Student: The target is a type II toxin-antitoxin system RelE/ParE family toxin from an unclassified Endozoicomonas, possibly just one domain of it.

Target sequence: MQVIWEIRAEQDLVEYQDYIHQFNPEASIQVVDRIFARLDTLVDQPLTGKPGRIHGTREFAIPDLPWTLIYRMQEVNLIVVVLHHRRKKPFTE

Starting nanobody: QVQLQESGGGLVQAGGSLRLSCAVSGITSSTYSMYWYRQAPGKQRELVAIIYFVGYTIYADSAKGRFTISRDNTKNTVYLQMDNLKPEDTAVYYCNAKYRGTSYWGQGTQVTVSS

A model of the two together, with the target as the first chain:
């Protein structure tokens, strides 16, 4: 299974990582490490996420972090479309 | 078993370039992330660059704009292109792969930048 990180999700990750980096560069790396560690487990069991609010997507809340991965399945690909922070407004597109 | 082999180090003049390689064997999936670290004599090991398995990259402030991390999944190899090298870049460079919760380390390659 291949993992694809769409432009919106990459922009989300850059924004969160840059924000944390301003205060603690080591913590910014640790947070990104934890996100990818959880994504690694999701690749093994891609139906672990619940059906998403956006049609055709699934949602996977990252344990112990305030982020949710919004993703879809397409053939043999897991496509991450949004990385949502719970204190932001609900994602729309 | 998982093995990482660094190559591409050497002696180079300040302002020059080197490309380091980290060849990975024992992992048949592309779902590992790769870290480059360096350690100069008498200093603590420091992060240089990361490429996560999806292609997202992070650079240490000292490397931004001069170094580029990349991967070739067909060769199962990760590269660190180092441009505009400075004497303070002199160090042993190590690659470190993180896969399924385990870290694997190479033995390091020496980079020496003369002024």
């Amino acid at each position: 299974m291949q993992v694809i990180w769409e432009i919106r999700a990459e922009q989300d990750l850059v924004e969160y990582q840059d924000y944390i980096h301003q205060f603690n560069p080591e913590a910014s790396i640790q947070v990104v490490d934890r996100i990818f560690a959880r994504l690694d487990t999701l690749v093994d069991q891609p139906l672990t996420g619940k059906p998403g609010r956006i049609h055709g997507t699934r949602e996977f809340a990252i344990p112990d972090l305030p982020w949710t991965l919004i993703y879809r399945m397409q053939e043999v690909n897991l496509i991450v479309v949004v990385l949502h922070h719970r204190r932001k407004k609900p994602f729309t597109e | 078993q998982v093995q990482l082999q660094e190559s591409g180090g050497g002696l180079v003049q300040a302002g020059g370039s080197l490309r380091l390689s980290c060849a990975v064997s024992g992992i048949t999936s592309s779902t590992y992330s790769m870290y480059w670290y360096r350690q100069a004599p008498g200093k603590q090991r420091e992060l240089v660059a990361i490429i996560y398995f999806v292609g997202y990259t992070i650079y240490a402030d000292s490397a931004k704009g001069r170094f580029t991390i990349s991967r070739d999944n067909t060769k199962n190899t990760v590269y660190l292109q180092m441009d505009n090298l400075k004497p303070e870049d002199t160090a042993v460079y190590y690659c470190n792969a993180k896969y399924r919760g385990t870290s694997y380390w190479g033995q390091g390659t020496q980079v020496t930048v003369s002024s």

Where is the site, numbering each chain sequentially?

Tutor: It spans the target's helical residues from Leu13 to Asp44, plus strand residues Val3 and Trp5. All structures and binding changes here are computed predictions, not measurements.

Student: Is binding impaired by I50M+Y56H?

Tutor: Yes, severely, the predictions say. In the binder's CDR2, Ile50 grazes target Ile29, while Tyr56 rests against target Leu13, Val14, Val32 and Phe36. The candidate has no reliable pose. Polar histidine may suit that greasy patch poorly, but either replacement could be responsible.

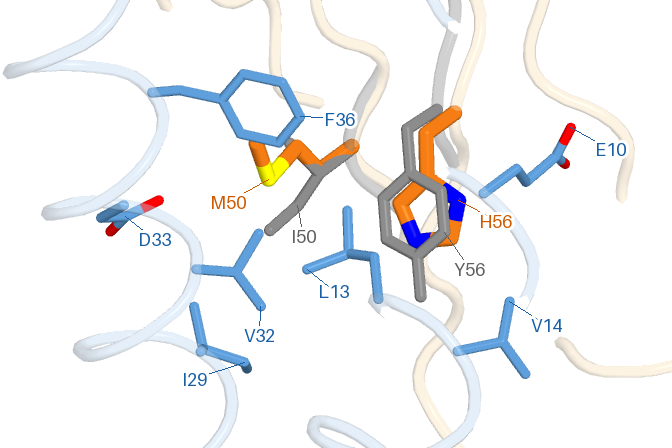
I50M+Y56H overlaid on the earlier pose near target Leu13, Ile29 and Phe36, with old side chains gray, new ones orange and target residues blue. Only one of the repeated predictions is pictured each time, with dashes for its possible hydrogen bonds; some don't hold up in repeat predictions, and the text doesn't count them.

Student: Does V54R favour binding or disfavour it?

Tutor: It strongly disfavours predicted binding. Val54 in CDR2 nestles against target Val3, Trp5 and Phe36. Arginine is probably too long and charged for that spot, and no convincing complex emerges.

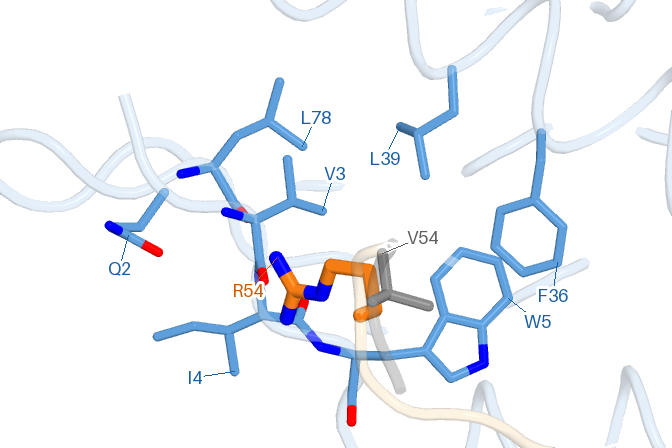
V54R overlaid on the earlier pose near target Val3, Trp5 and Phe36.

Student: Does F53L+V54T gain or lose affinity compared with the working design?

Tutor: It loses a great deal of predicted affinity. Phe53 in CDR2 lies against target Val3, Phe36, Leu39 and Asp40. Leucine removes its ring while threonine adds polarity next door; with the pose uncertain, their effects can't be separated.

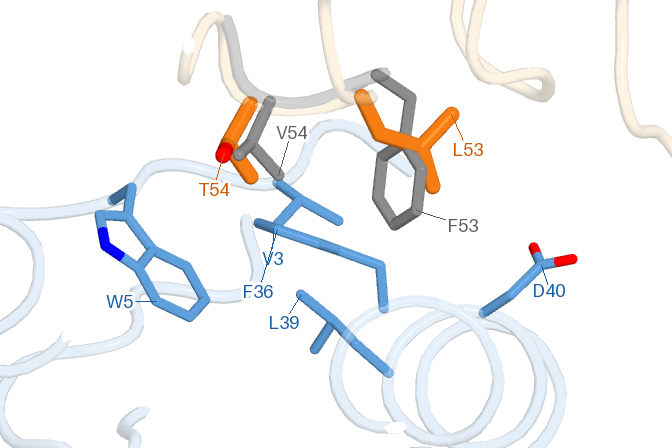
F53L+V54T overlaid on the earlier pose near target Val3, Trp5, Phe36 and Leu39.

Student: What does I58P+R100G do to the strength of the complex?

Tutor: It weakens the modelled complex sharply, leaving no dependable pose. Ile58 in CDR2 touches target Val32, and Arg100 in CDR3 forms a salt bridge with target Asp44. Proline could distort the backbone, and glycine removes the charge; either might matter.

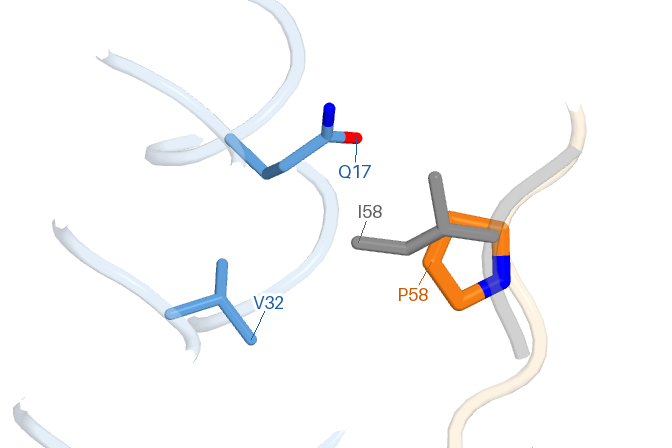
I58P overlaid on the earlier pose near target Gln17 and Val32.

Student: With V54E+Y56I, should we expect the binder to improve?

Tutor: No, expect a steep decline. Glutamate brings charge to the nonpolar patch around target Trp5, and isoleucine takes away the ring beside target Leu13 and Phe36. Both are plausible causes, but the new pose is too uncertain to tell.

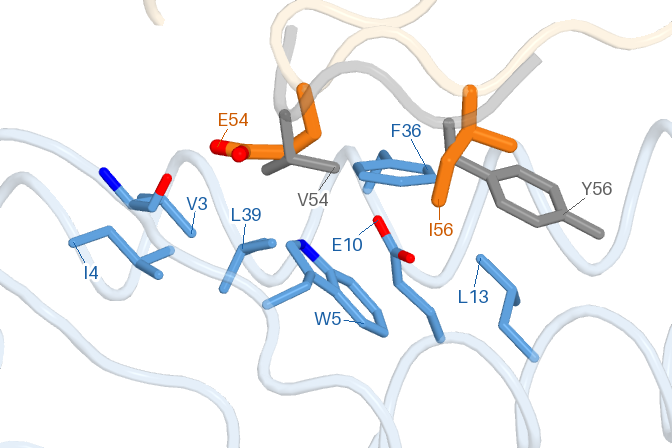
V54E+Y56I near target Val3, Trp5, Leu13 and Phe36.

Student: Is binding impaired by F53L alone?

Tutor: Yes, heavily, in the prediction, and no firm pose remains. Leucine is hydrophobic too, so the surface around target Phe36 and Leu39 seems to need phenylalanine's broad, flat ring. This replacement could by itself account for the F53L+V54T result.

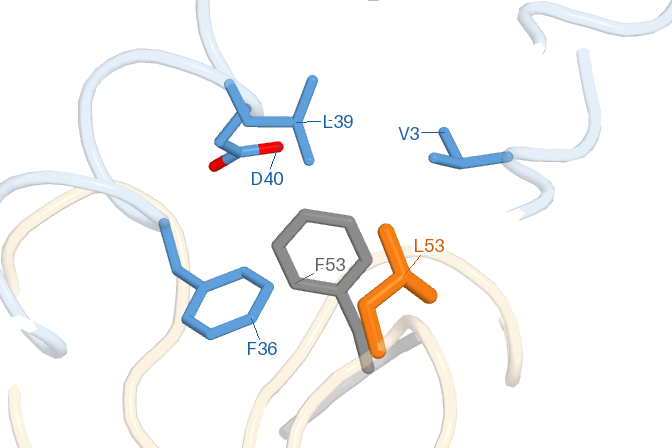
F53L overlaid on the earlier pose near target Val3, Phe36, Leu39 and Asp40.

Student: Does I50M alone favour binding or disfavour it?

Tutor: It greatly disfavours computed binding, with no trustworthy pose. The faint contact of Ile50 with target Ile29 doesn't explain that; perhaps its branched side chain supports CDR2. It also means we can't blame His56 for the earlier pair.

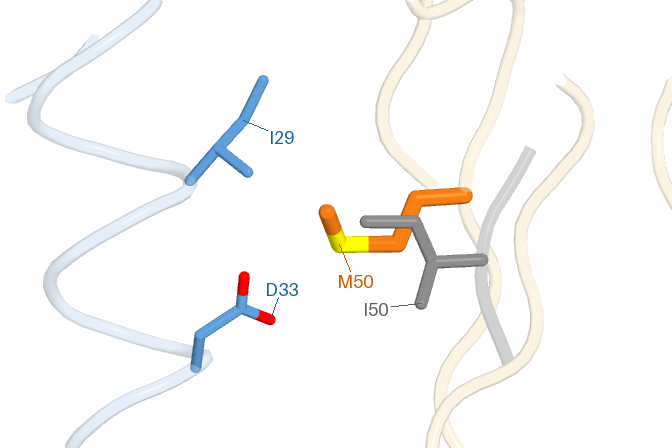
I50M near target Ile29 and Asp33.

Student: Does Y52V+V54L gain or lose affinity?

Tutor: Predicted affinity falls a long way. Tyr52 in CDR2 presses against target Val32, Asp33 and Phe36 and hydrogen-bonds to Asp33. Valine offers neither ring nor hydroxyl, and leucine may crowd position 54. The pose is unresolved, as is each replacement's share.

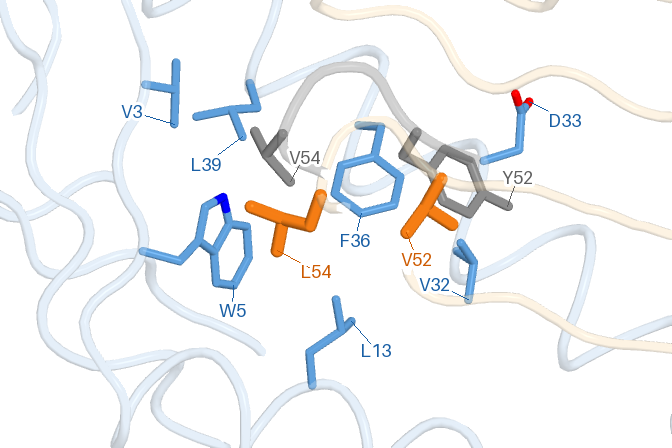
Y52V+V54L near target Trp5, Val32, Asp33 and Phe36.

Student: What does Y56F do to the strength of the complex?

Tutor: It strengthens the predicted complex, and this becomes the working design. Phe56 meets the same target residues as tyrosine: Leu13, Val14, Val32 and Phe36. The contacts don't explain the gain, but dropping the hydroxyl may avoid burying a polar group among nonpolar neighbours.

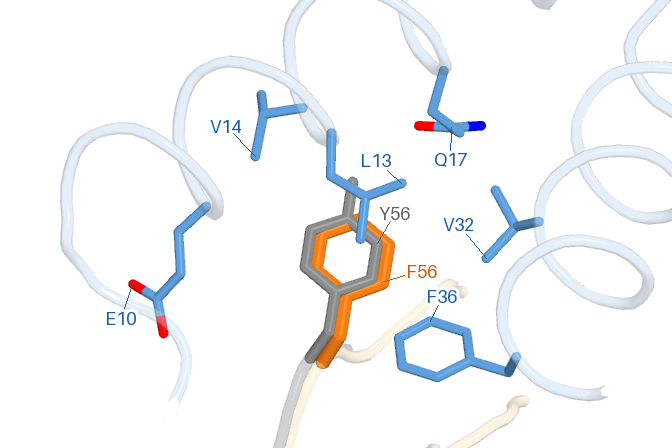
Y56F near target Leu13, Val14, Val32 and Phe36.

Student: If we add I50P+R100N, should we expect improvement?

Tutor: No, expect a large decline. In the working design, Arg100 forms salt bridges with target Asp40 and Asp44, plus a backbone hydrogen bond to Asp40. Neutral asparagine can't form salt bridges, and proline may disrupt the strand at position 50. No credible pose shows which matters more.

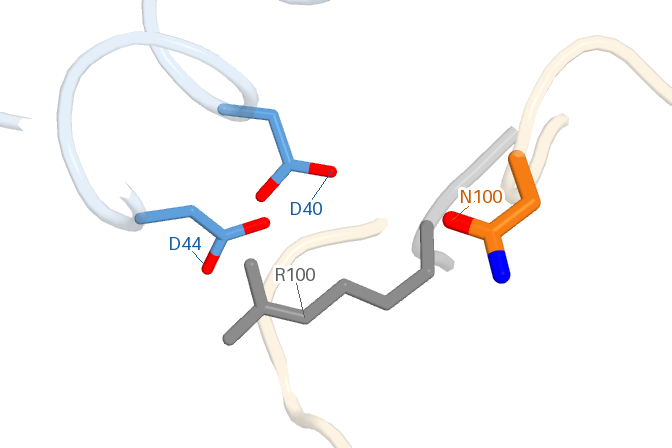
R100N near target Asp40 and Asp44.

Student: Is binding impaired by Y52A+F53M?

Tutor: Yes, predicted binding is much poorer, without a settled pose. The pair removes two rings that meet target Phe36, along with the hydroxyl that bonds to target Asp33. Tiny alanine and flexible methionine probably can't cover that surface, though neither is isolated here.

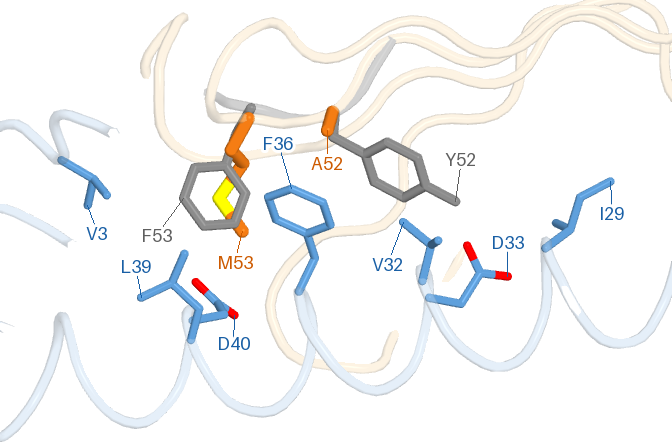
Y52A+F53M overlaid on the earlier pose near target Val32, Asp33, Phe36 and Leu39.

Student: Does I58V favour binding or disfavour it?

Tutor: It disfavours binding in the prediction. Ile58 now reaches target Gln17, Ile29 and Val32, whereas valine, one carbon smaller, reaches only Ile29. Binder Phe53 also loses contact with target Phe36, suggesting that the looser fit spreads along CDR2.

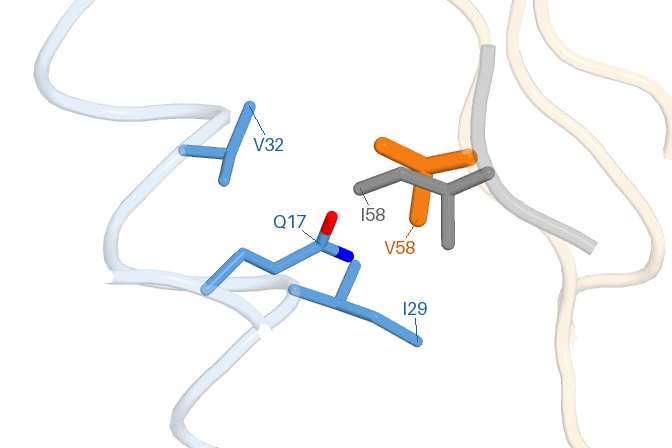
I58V near target Gln17, Ile29 and Val32.

Student: Does T31R+V54T gain or lose affinity?

Tutor: It gains substantial predicted affinity, and both replacements enter the working design. Thr31 in CDR1 only brushes target Asp40. Arg31 forms salt bridges with Asp40 and Asp44, hydrogen-bonds to the Asp40 backbone and leans on Val43, so a long, positive side chain seems to suit this acidic patch.

Thr54, similar in shape to valine, keeps target Trp5 and Phe36 but loses Val3. The new contacts point toward arginine, although the gain belongs to the pair.

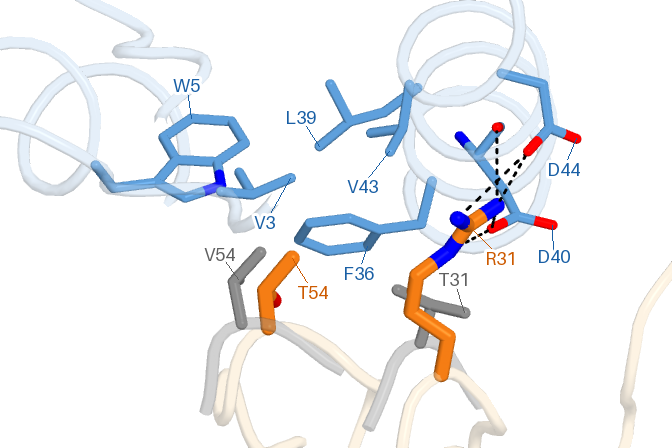
T31R+V54T near target Trp5, Phe36, Asp40, Val43 and Asp44.

Student: What does S103N do to the strength of the complex?

Tutor: Nothing notable is predicted, so Ser103 stays. Neither side chain at this CDR3 position touches the target consistently. Binder Lys98 picks up a salt bridge with target Asp33, without evident benefit.

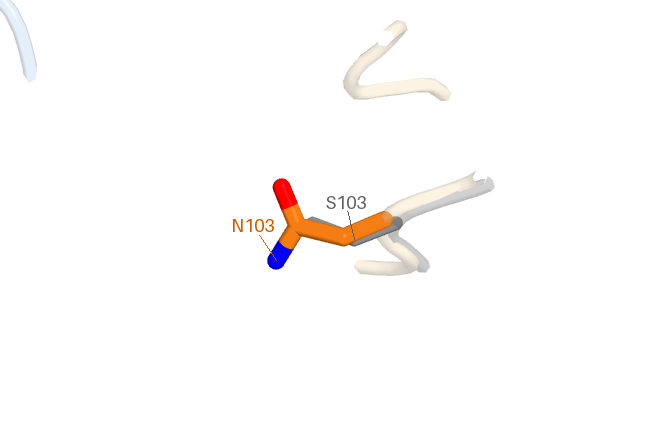
S103N, with no target residue close enough to be drawn.

Student: With R31K, should we expect the binder to improve?

Tutor: No, expect a decline. Lysine keeps the charge but loses arginine's contacts with target Asp40, Val43 and Asp44, hydrogen-bonding instead to the backbone of target Met1. Arginine's longer reach and forked tip, able to donate hydrogen bonds in several directions, appear to matter.

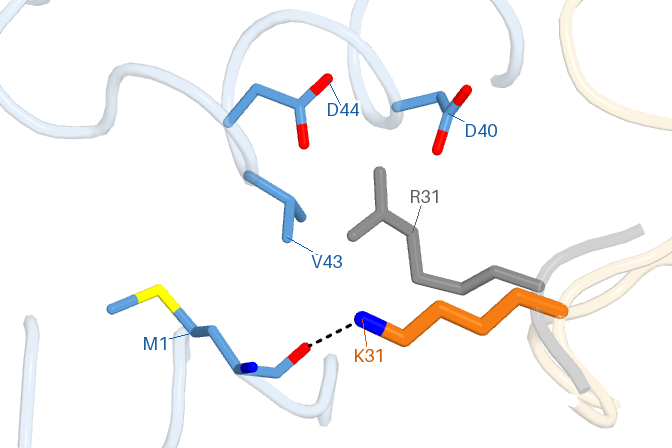
R31K near target Met1, Asp40, Val43 and Asp44.

Student: Is binding impaired by T54R?

Tutor: Yes, greatly, by the prediction. Arg54 keeps target Trp5, touches Val3, hydrogen-bonds to its backbone and forms a salt bridge with Glu10, but loses Phe36. Elsewhere, binder Ile50 meets target Ile29 and binder Lys98 pairs with target Asp33. The added contacts don't explain the drop; as with V54R, a compact residue beside Phe36 seems preferable.

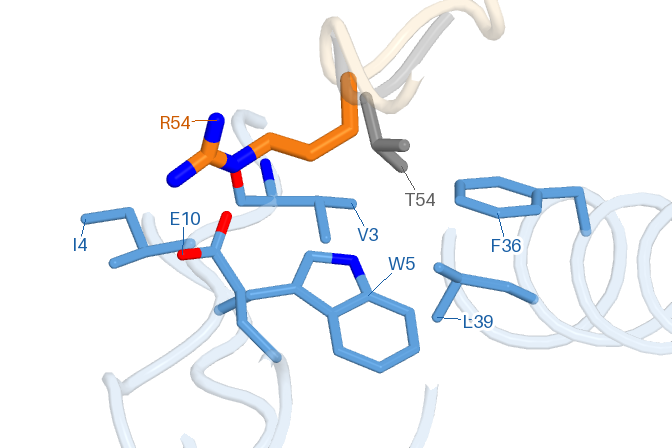
T54R near target Val3, Trp5, Glu10 and Phe36.

Student: Which design comes out best overall?

Tutor: The one carrying T31R+V54T+Y56F. It has a confidently modelled interface and is predicted to bind far better than the starting nanobody.

Final sequence: QVQLQESGGGLVQAGGSLRLSCAVSGITSSRYSMYWYRQAPGKQRELVAIIYFTGFTIYADSAKGRFTISRDNTKNTVYLQMDNLKPEDTAVYYCNAKYRGTSYWGQGTQVTVSS

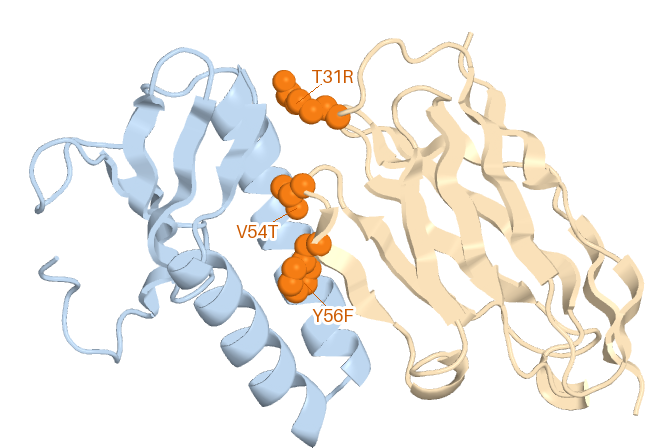
The whole final complex, with the target pale blue, the binder pale orange and the side chains of T31R+V54T+Y56F as orange spheres.

Student: What does this target want from a binder?

Tutor: The predictions favour a CDR2 fitted closely around target Phe36: aromatic Tyr52 and Phe53, compact threonine or valine at 54, and phenylalanine over tyrosine at 56. They favour isoleucine at 50 and 58, and arginine at 31 facing target Asp40 and Asp44. In the final model, binder Tyr35 and Tyr52 hydrogen-bond to target Asp33, while framework Leu47 meets target Ile29 and framework Asp61 hydrogen-bonds to target His21.

They argue against methionine at 50, leucine at 53, arginine at 54, valine at 58 and lysine at 31. Prolines and the loss of Tyr52 or Arg100 also look risky, though those appear only in paired replacements.